Scientist: A lone tryptophan stands out in this site, among leucines and phenylalanines on the target's helices. The target is an HTH arsR-type domain-containing protein from Anaerolineae.

Its sequence is: MPGDLFGRTKDLTKCFKALSDIARLRIVAELAANAELNVSELVDALKVSQPLISWHLRRLEKVGLVEVRREGRQAYCSLNWGRLRRYLQDFTEVLGEAG

The starting design, an 82-residue minibinder, is: SSRSRSRRKLAMLRTVLSLYVTLMEAQARRRARHGVPPAEISDEEEDRILAPAERLAPDEDDPEVKRALALAKRLARIRRSQ

The predicted pose of the binder on its target:
């Protein structure tokens, strides 16, 4: 399945970049601990400005690690655990298969 | 070059293990606050994540990777014993 391996490697690179940032890893931790948080709650937890939190969330959303559910004026963020599991497995499999 | 490729492998391994430990510690906090929720990562999925890391970590000789792997394995053991 050559196309699958190429596509998986490209996706892994995007995910690696998205997770290679302290603020984004802290966002992931908060969403893992609390299931779902709105943007204001993430601002409070990380002590980082709302524009910067929104910027980090967009990067996480683009790679599919965070899902956003809009309800009225609120944006509620949660982890895509299925996608996270797949990235974790793919990372270690690619590293193990190369070795 | 092999040195550059080895550094990229170490960086990726550190990221994977850091993410895994982060998730497990966060889930432990959730369990402490809300009781025992269903596991988000099954024992089989966990083994598929940790087994390749165990094969790579001794060869990479990186203290952060070794420490992260040891912590990940300890967290898995604690979770499975509950």
């Amino acid at each position: 399945m050559p196309g699958d391996l190429f596509g998986r490697t490209k996706d892994l690179t995007k995910c690696f970049k998205a997770l290679s940032d302290i603020a984004r890893l802290r966002i992931v931790a908060e969403l893992a601990a609390n299931a779902e948080l709105n943007v204001s709650e993430l601002v409070d937890a990380l002590k980082v400005s709302q524009p910067l939190i929104s910027w980090h969330l967009r990067r996480l959303e683009k790679v599919g690690l965070v899902e956003v559910r809009r309800e009225g004026r609120q944006a509620y963020c949660s982890l895509n655990w299925g996608r996270l599991r797949r990235y974790l497995q793919d990372f270690t499999e690619v590293l193990g298969e190369a070795g | 070059s092999s040195r550059s490729r080895s550094r990229r492998k170490l960086a990726m391994l550190r990221t994977v293990l850091s993410l895994y430990v982060t998730l497990m510690e966060a889930q432990a906090r959730r369990r402490a606050r809300h009781g025992v929720p269903p596991a988000e990562i099954s024992d089989e999925e966990e083994d598929r994540i940790l087994a390749p890391a165990e094969r790579l970590a001794p060869d990479e000789d990186d203290p952060e990777v070794k420490r992260a792997l040891a912590l990940a394995k300890r967290l898995a053991r604690i979770r499975r014993s509950q």

Colleague: That tryptophan is the target's W81, and the binder meets the site with two helices and the loop between them. All the structures and binding effects here are computed, not measured.

Scientist: Binder R55, in helix 2, only grazes target G96. Tell me whether R55→L affects binding.

Colleague: It seems to: predicted binding weakens sharply. The leucine has no reliable modelled position, and so faint an original contact doesn't explain the loss. We keep arginine.

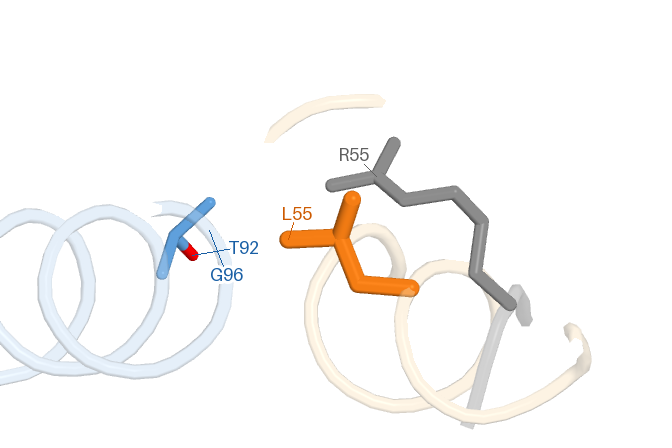
R55→L near target T92 and G96, with the old side chain gray, the new one orange and target residues blue. Each close-up shows one of several predicted models, with close polar atoms joined by dashes; the description keeps to bonds found in a majority of the models.

Scientist: Binder R29, in helix 1, brushes target A29, E30 and A33. Does R29→G weaken or strengthen binding?

Colleague: It weakens it, in the prediction. Glycine makes no stable contact, binder Q27 loses its hydrogen bond to the target's A32 backbone, and binder P52 leaves target T92. Glycine's flexibility may loosen the helix, so R29 stays.

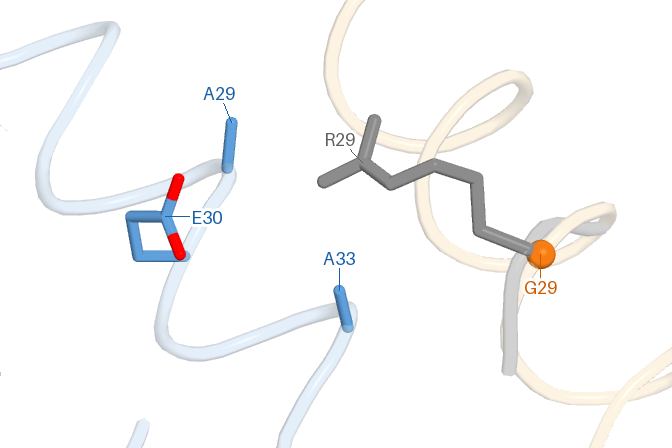
R29→G near target A29, E30 and A33.

Scientist: Binder P52, in helix 2, rests on target T92. True or false: P52→I would cost some binding.

Colleague: False; it is predicted to gain binding. Isoleucine keeps T92 and also reaches target L95 and G96. It probably covers more nonpolar surface, and it restores a backbone hydrogen-bond donor that proline lacks. This becomes the working design.

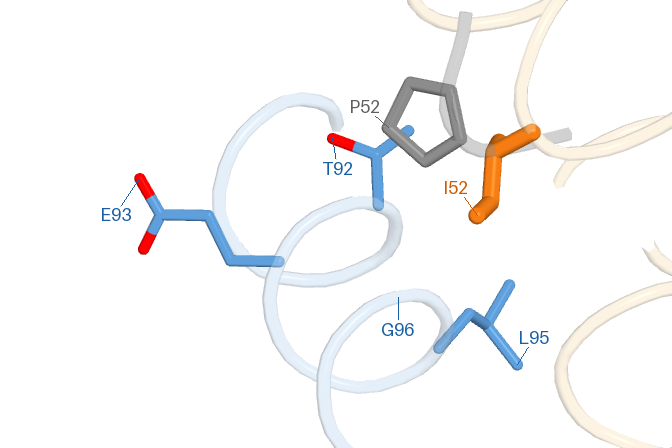
P52→I near target T92, E93, L95 and G96.

Scientist: In the loop, binder E40 lies against target W81. Does E40→G make a weaker binder?

Colleague: No, computed binding is about unchanged. Glycine's backbone hydrogen-bonds to target R85, and binder I41 picks up target L88, perhaps offsetting the missing side chain. Without a gain, the substitution isn't carried forward.

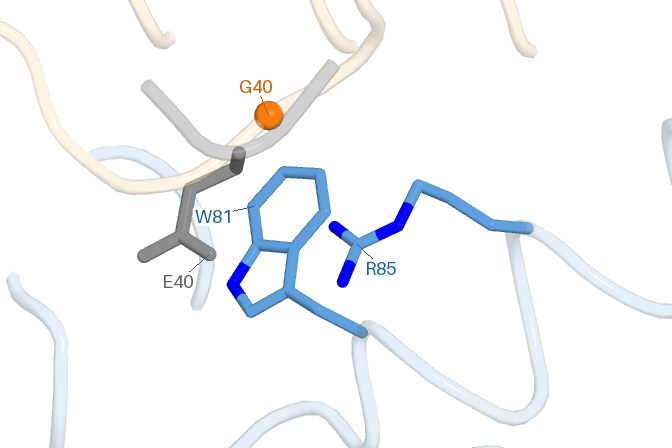
E40→G near target W81 and R85.

Scientist: Binder M12, in helix 1, sits against target F91, V94 and L95. Tell me whether M12→F affects binding.

Colleague: It doesn't appear to, in the model. The ring keeps V94 and L95 and trades F91 for target F16, while binder T15 takes up F91. This greasy patch seems to accommodate another large hydrophobic side chain. Methionine stays.

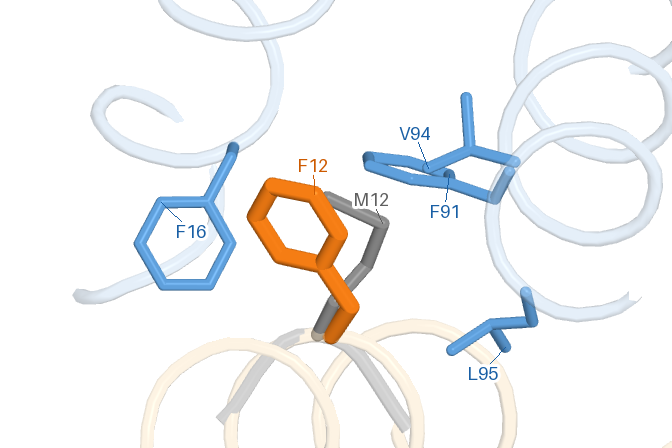
M12→F near target F16, F91, V94 and L95.

Scientist: Take that same methionine, on target F91, V94 and L95. Does M12→P weaken or strengthen binding?

Colleague: Predicted binding weakens. Proline touches only target F16, and binder R29 loses target A33. Proline is short and disrupts helical hydrogen bonding, and either could be responsible. We leave it out.

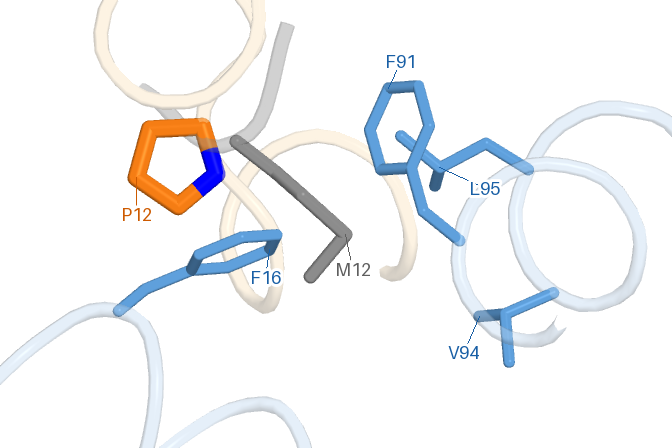
M12→P near target F16, F91, V94 and L95.

Scientist: Binder R30, in helix 1, leans on target A33. True or false: R30→L would cost some binding.

Colleague: True, binding is predicted to drop. Leucine only skims target A32 and A33, and binder E45 stops packing against target R85. Arginine's longer reach may suit this edge better, so it stays.

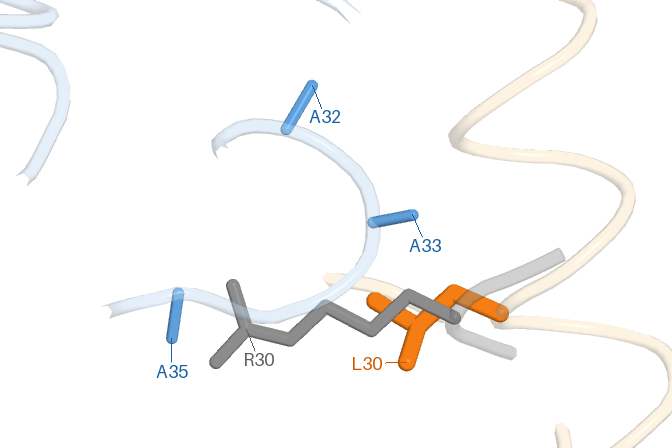
R30→L near target A32, A33 and A35.

Scientist: Binder E45, in helix 2, lies against target R85 and forms a salt bridge with it. Does E45→L make a weaker binder?

Colleague: No, a much stronger one in the prediction. Leucine gives up R85 and settles on target L88 and Q89. Binder I41 also gains L88, binder R48 hydrogen-bonds to target T92, and binder R55 to the target's L95 backbone. Burying nonpolar surface is probably worth more here than a salt bridge that competes with water. The working design now carries I52 and L45.

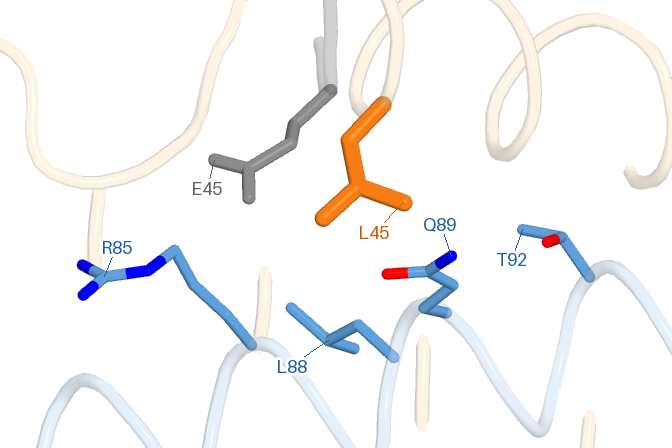
E45→L near target R85, L88, Q89 and T92.

Scientist: Binder L13, in helix 1, hardly reaches target F91. Tell me whether L13→V affects binding.

Colleague: It doesn't appear to; predicted binding holds. Valine does nestle against F91, but that seems too small a change to matter. We keep leucine.

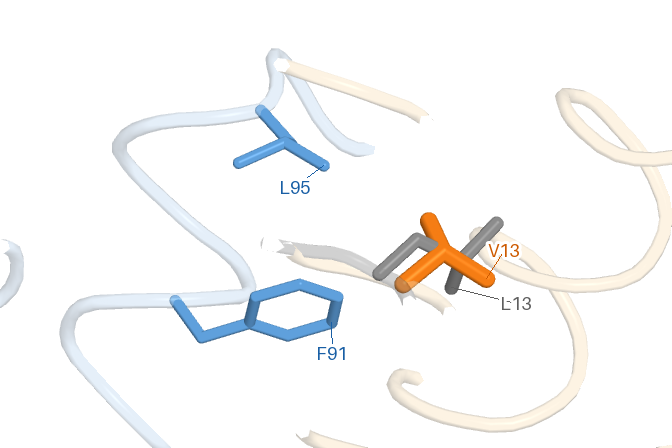
L13→V near target F91 and L95.

Scientist: Binder R33, late in helix 1, hydrogen-bonds to target N34. Does R33→E weaken or strengthen binding?

Colleague: Neither; it's steady in the model. Glutamate finds no lasting partner, which suggests this peripheral hydrogen bond contributes little. R33 remains.

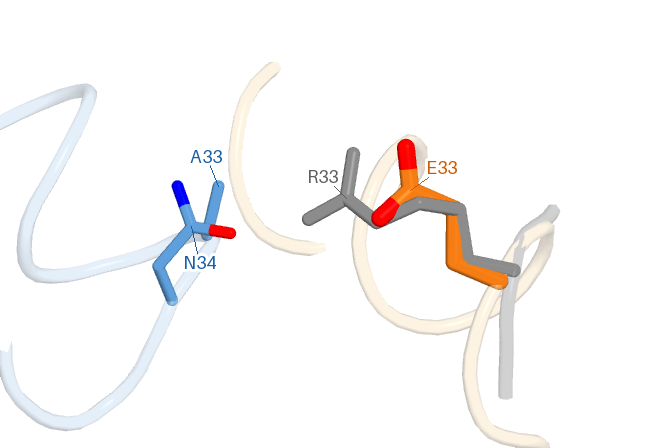
R33→E near target A33 and N34.

Scientist: Binder K9, early in helix 1, touches target L95. True or false: K9→A would cost some binding.

Colleague: False; predicted binding is retained. Alanine still touches L95, although binder R55 lets go of target G99. Lysine's charge and length look dispensable, but with no gain, K9 stays.

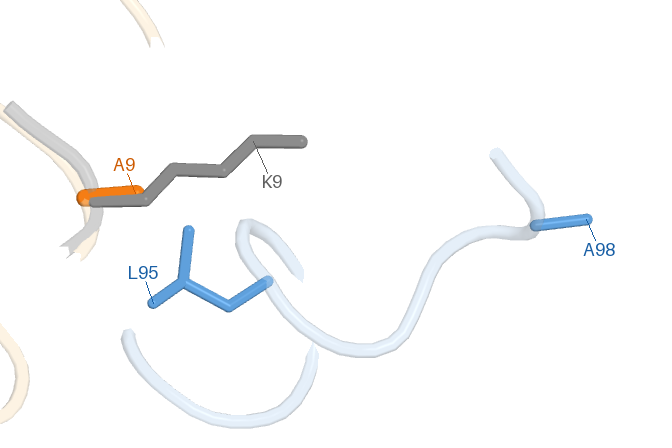
K9→A near target L95 and A98.

Scientist: In the current working design, binder M12 contacts target F16 and F91. Does M12→L make a weaker binder?

Colleague: No, expected binding is essentially the same. Leucine holds both rings, while binder I52 gains target G96 and binder R55 loses target G99. As with phenylalanine, a sizeable hydrophobic residue that fits a helix seems sufficient. We keep methionine.

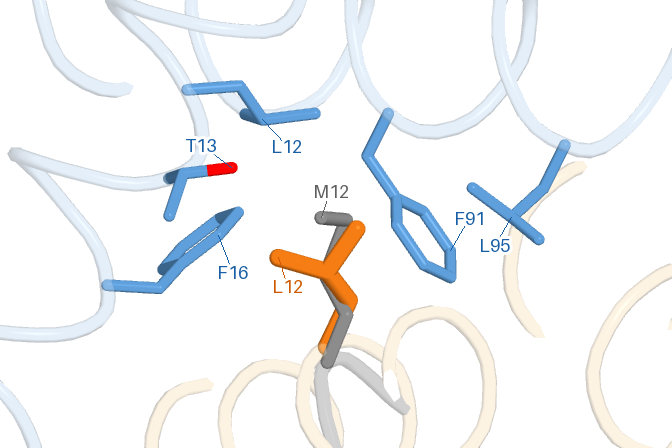
M12→L near target L12, T13, F16, F91 and L95.

Scientist: Binder I49, in helix 2, presses on target L88. Tell me whether I49→G affects binding.

Colleague: It seems to: computed binding falls steeply. Glycine loses L88 and merely grazes target T92, and binder K9 and I52 lose target L95 and F91, respectively. Binder L19 and Y20 pick up L88 without making up the loss. A gap in the packing and a floppier helix are both plausible causes. I49 stays.

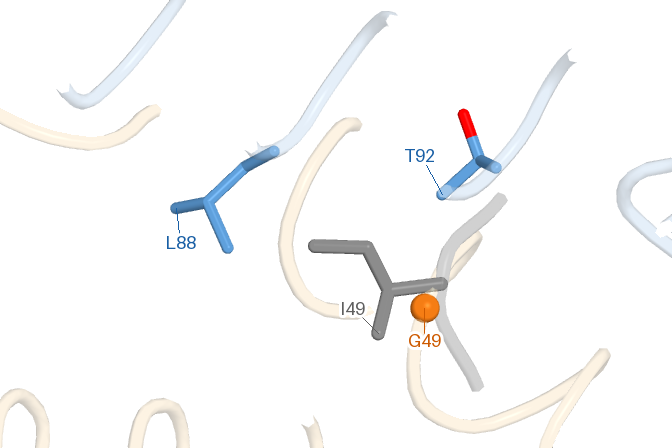
I49→G near target L88 and T92.

Scientist: Binder V16, in helix 1, meets target F16 and F91. Does V16→Y weaken or strengthen binding?

Colleague: The prediction is weaker binding. Tyrosine leaves F16, spreads across target L88, F91, T92 and L95, and hydrogen-bonds to T92. But binder R48 loses its own bond to T92, and binder I52 loses F91 and T92. The bulky ring probably crowds out helix 2, so we keep valine.

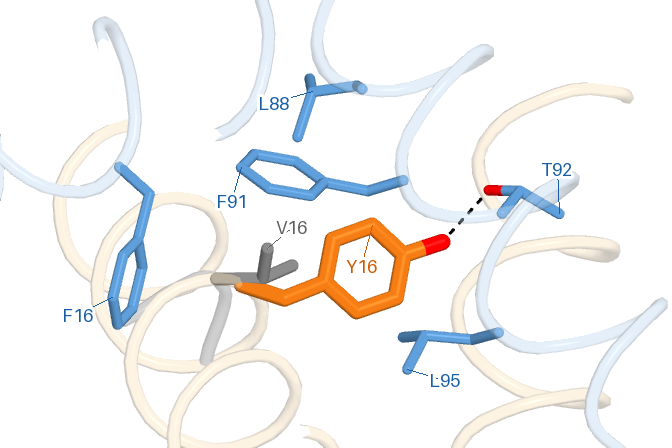
V16→Y near target F16, L88, F91, T92 and L95.

Scientist: Binder L45 sits on target L88 and Q89. True or false: L45→G would cost some binding.

Colleague: True, and the predicted loss is large. Glycine holds no steady contact, and binder V16, R48 and I52 lose their links to target F16, T92 and F91, respectively. Since leucine outperforms both glutamate and glycine, its own nonpolar packing probably matters, beyond simply removing a charge. L45 stays.

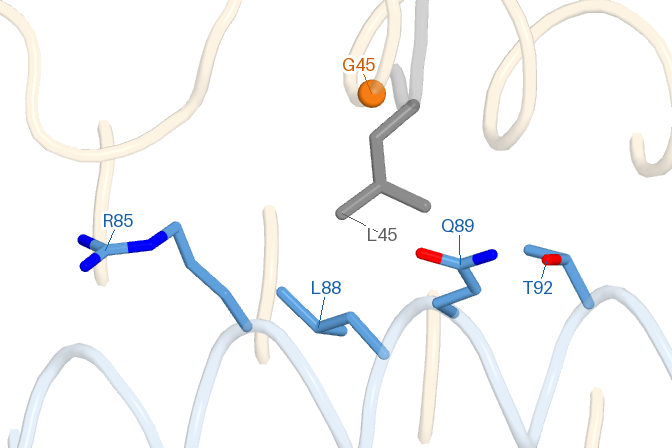
L45→G near target R85, L88, Q89 and T92.

Scientist: Binder R48, in helix 2, lies on target T92 and hydrogen-bonds to it. Does R48→Q make a weaker binder?

Colleague: No, modelled binding barely moves. Glutamine keeps the packing without the hydrogen bond, and binder R55 loses target G99. Neither lost interaction seems essential. The working design keeps R48.

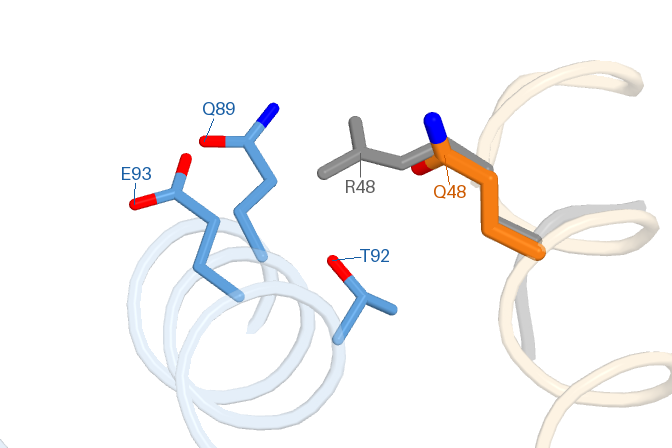
R48→Q near target Q89, T92 and E93.

Scientist: Which design comes out best overall?

Colleague: The one carrying P52→I and E45→L. It has a confidently modelled interface and is predicted to bind far better than the start.

Its sequence is: SSRSRSRRKLAMLRTVLSLYVTLMEAQARRRARHGVPPAEISDELEDRILAIAERLAPDEDDPEVKRALALAKRLARIRRSQ

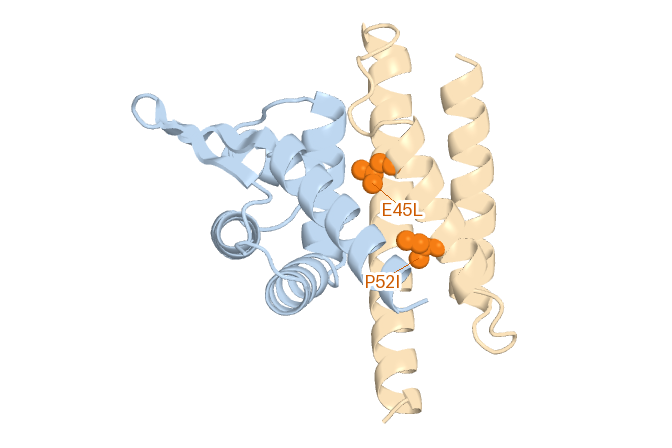
The final complex, with the target pale blue, the binder pale orange and the side chains that differ from the start as orange spheres.

Scientist: So what does this target want from a binder?

Colleague: The predictions favor nonpolar coverage of the target helix bearing L88, F91, T92 and L95. Binder helix 2 supplies it with leucine at 45 and isoleucine at 49 and 52. On helix 1, they favor methionine, leucine or phenylalanine at 12, and compact valine over tyrosine at 16, facing target F16 and F91. Binder L19, T22, L23 and A26 extend the interface toward target L19, A29 and W81, though no step tests them.

The predictions also favor keeping the binder's arginines at 29, 30 and 55, while its positions 9, 13, 33, 40 and 48 tolerate the substitutions tried. Avoid glycine at binder positions 29, 45 and 49, proline at 12 or 52, glutamate at 45, leucine at 30 or 55, and bulk that gains contacts by displacing its neighbors.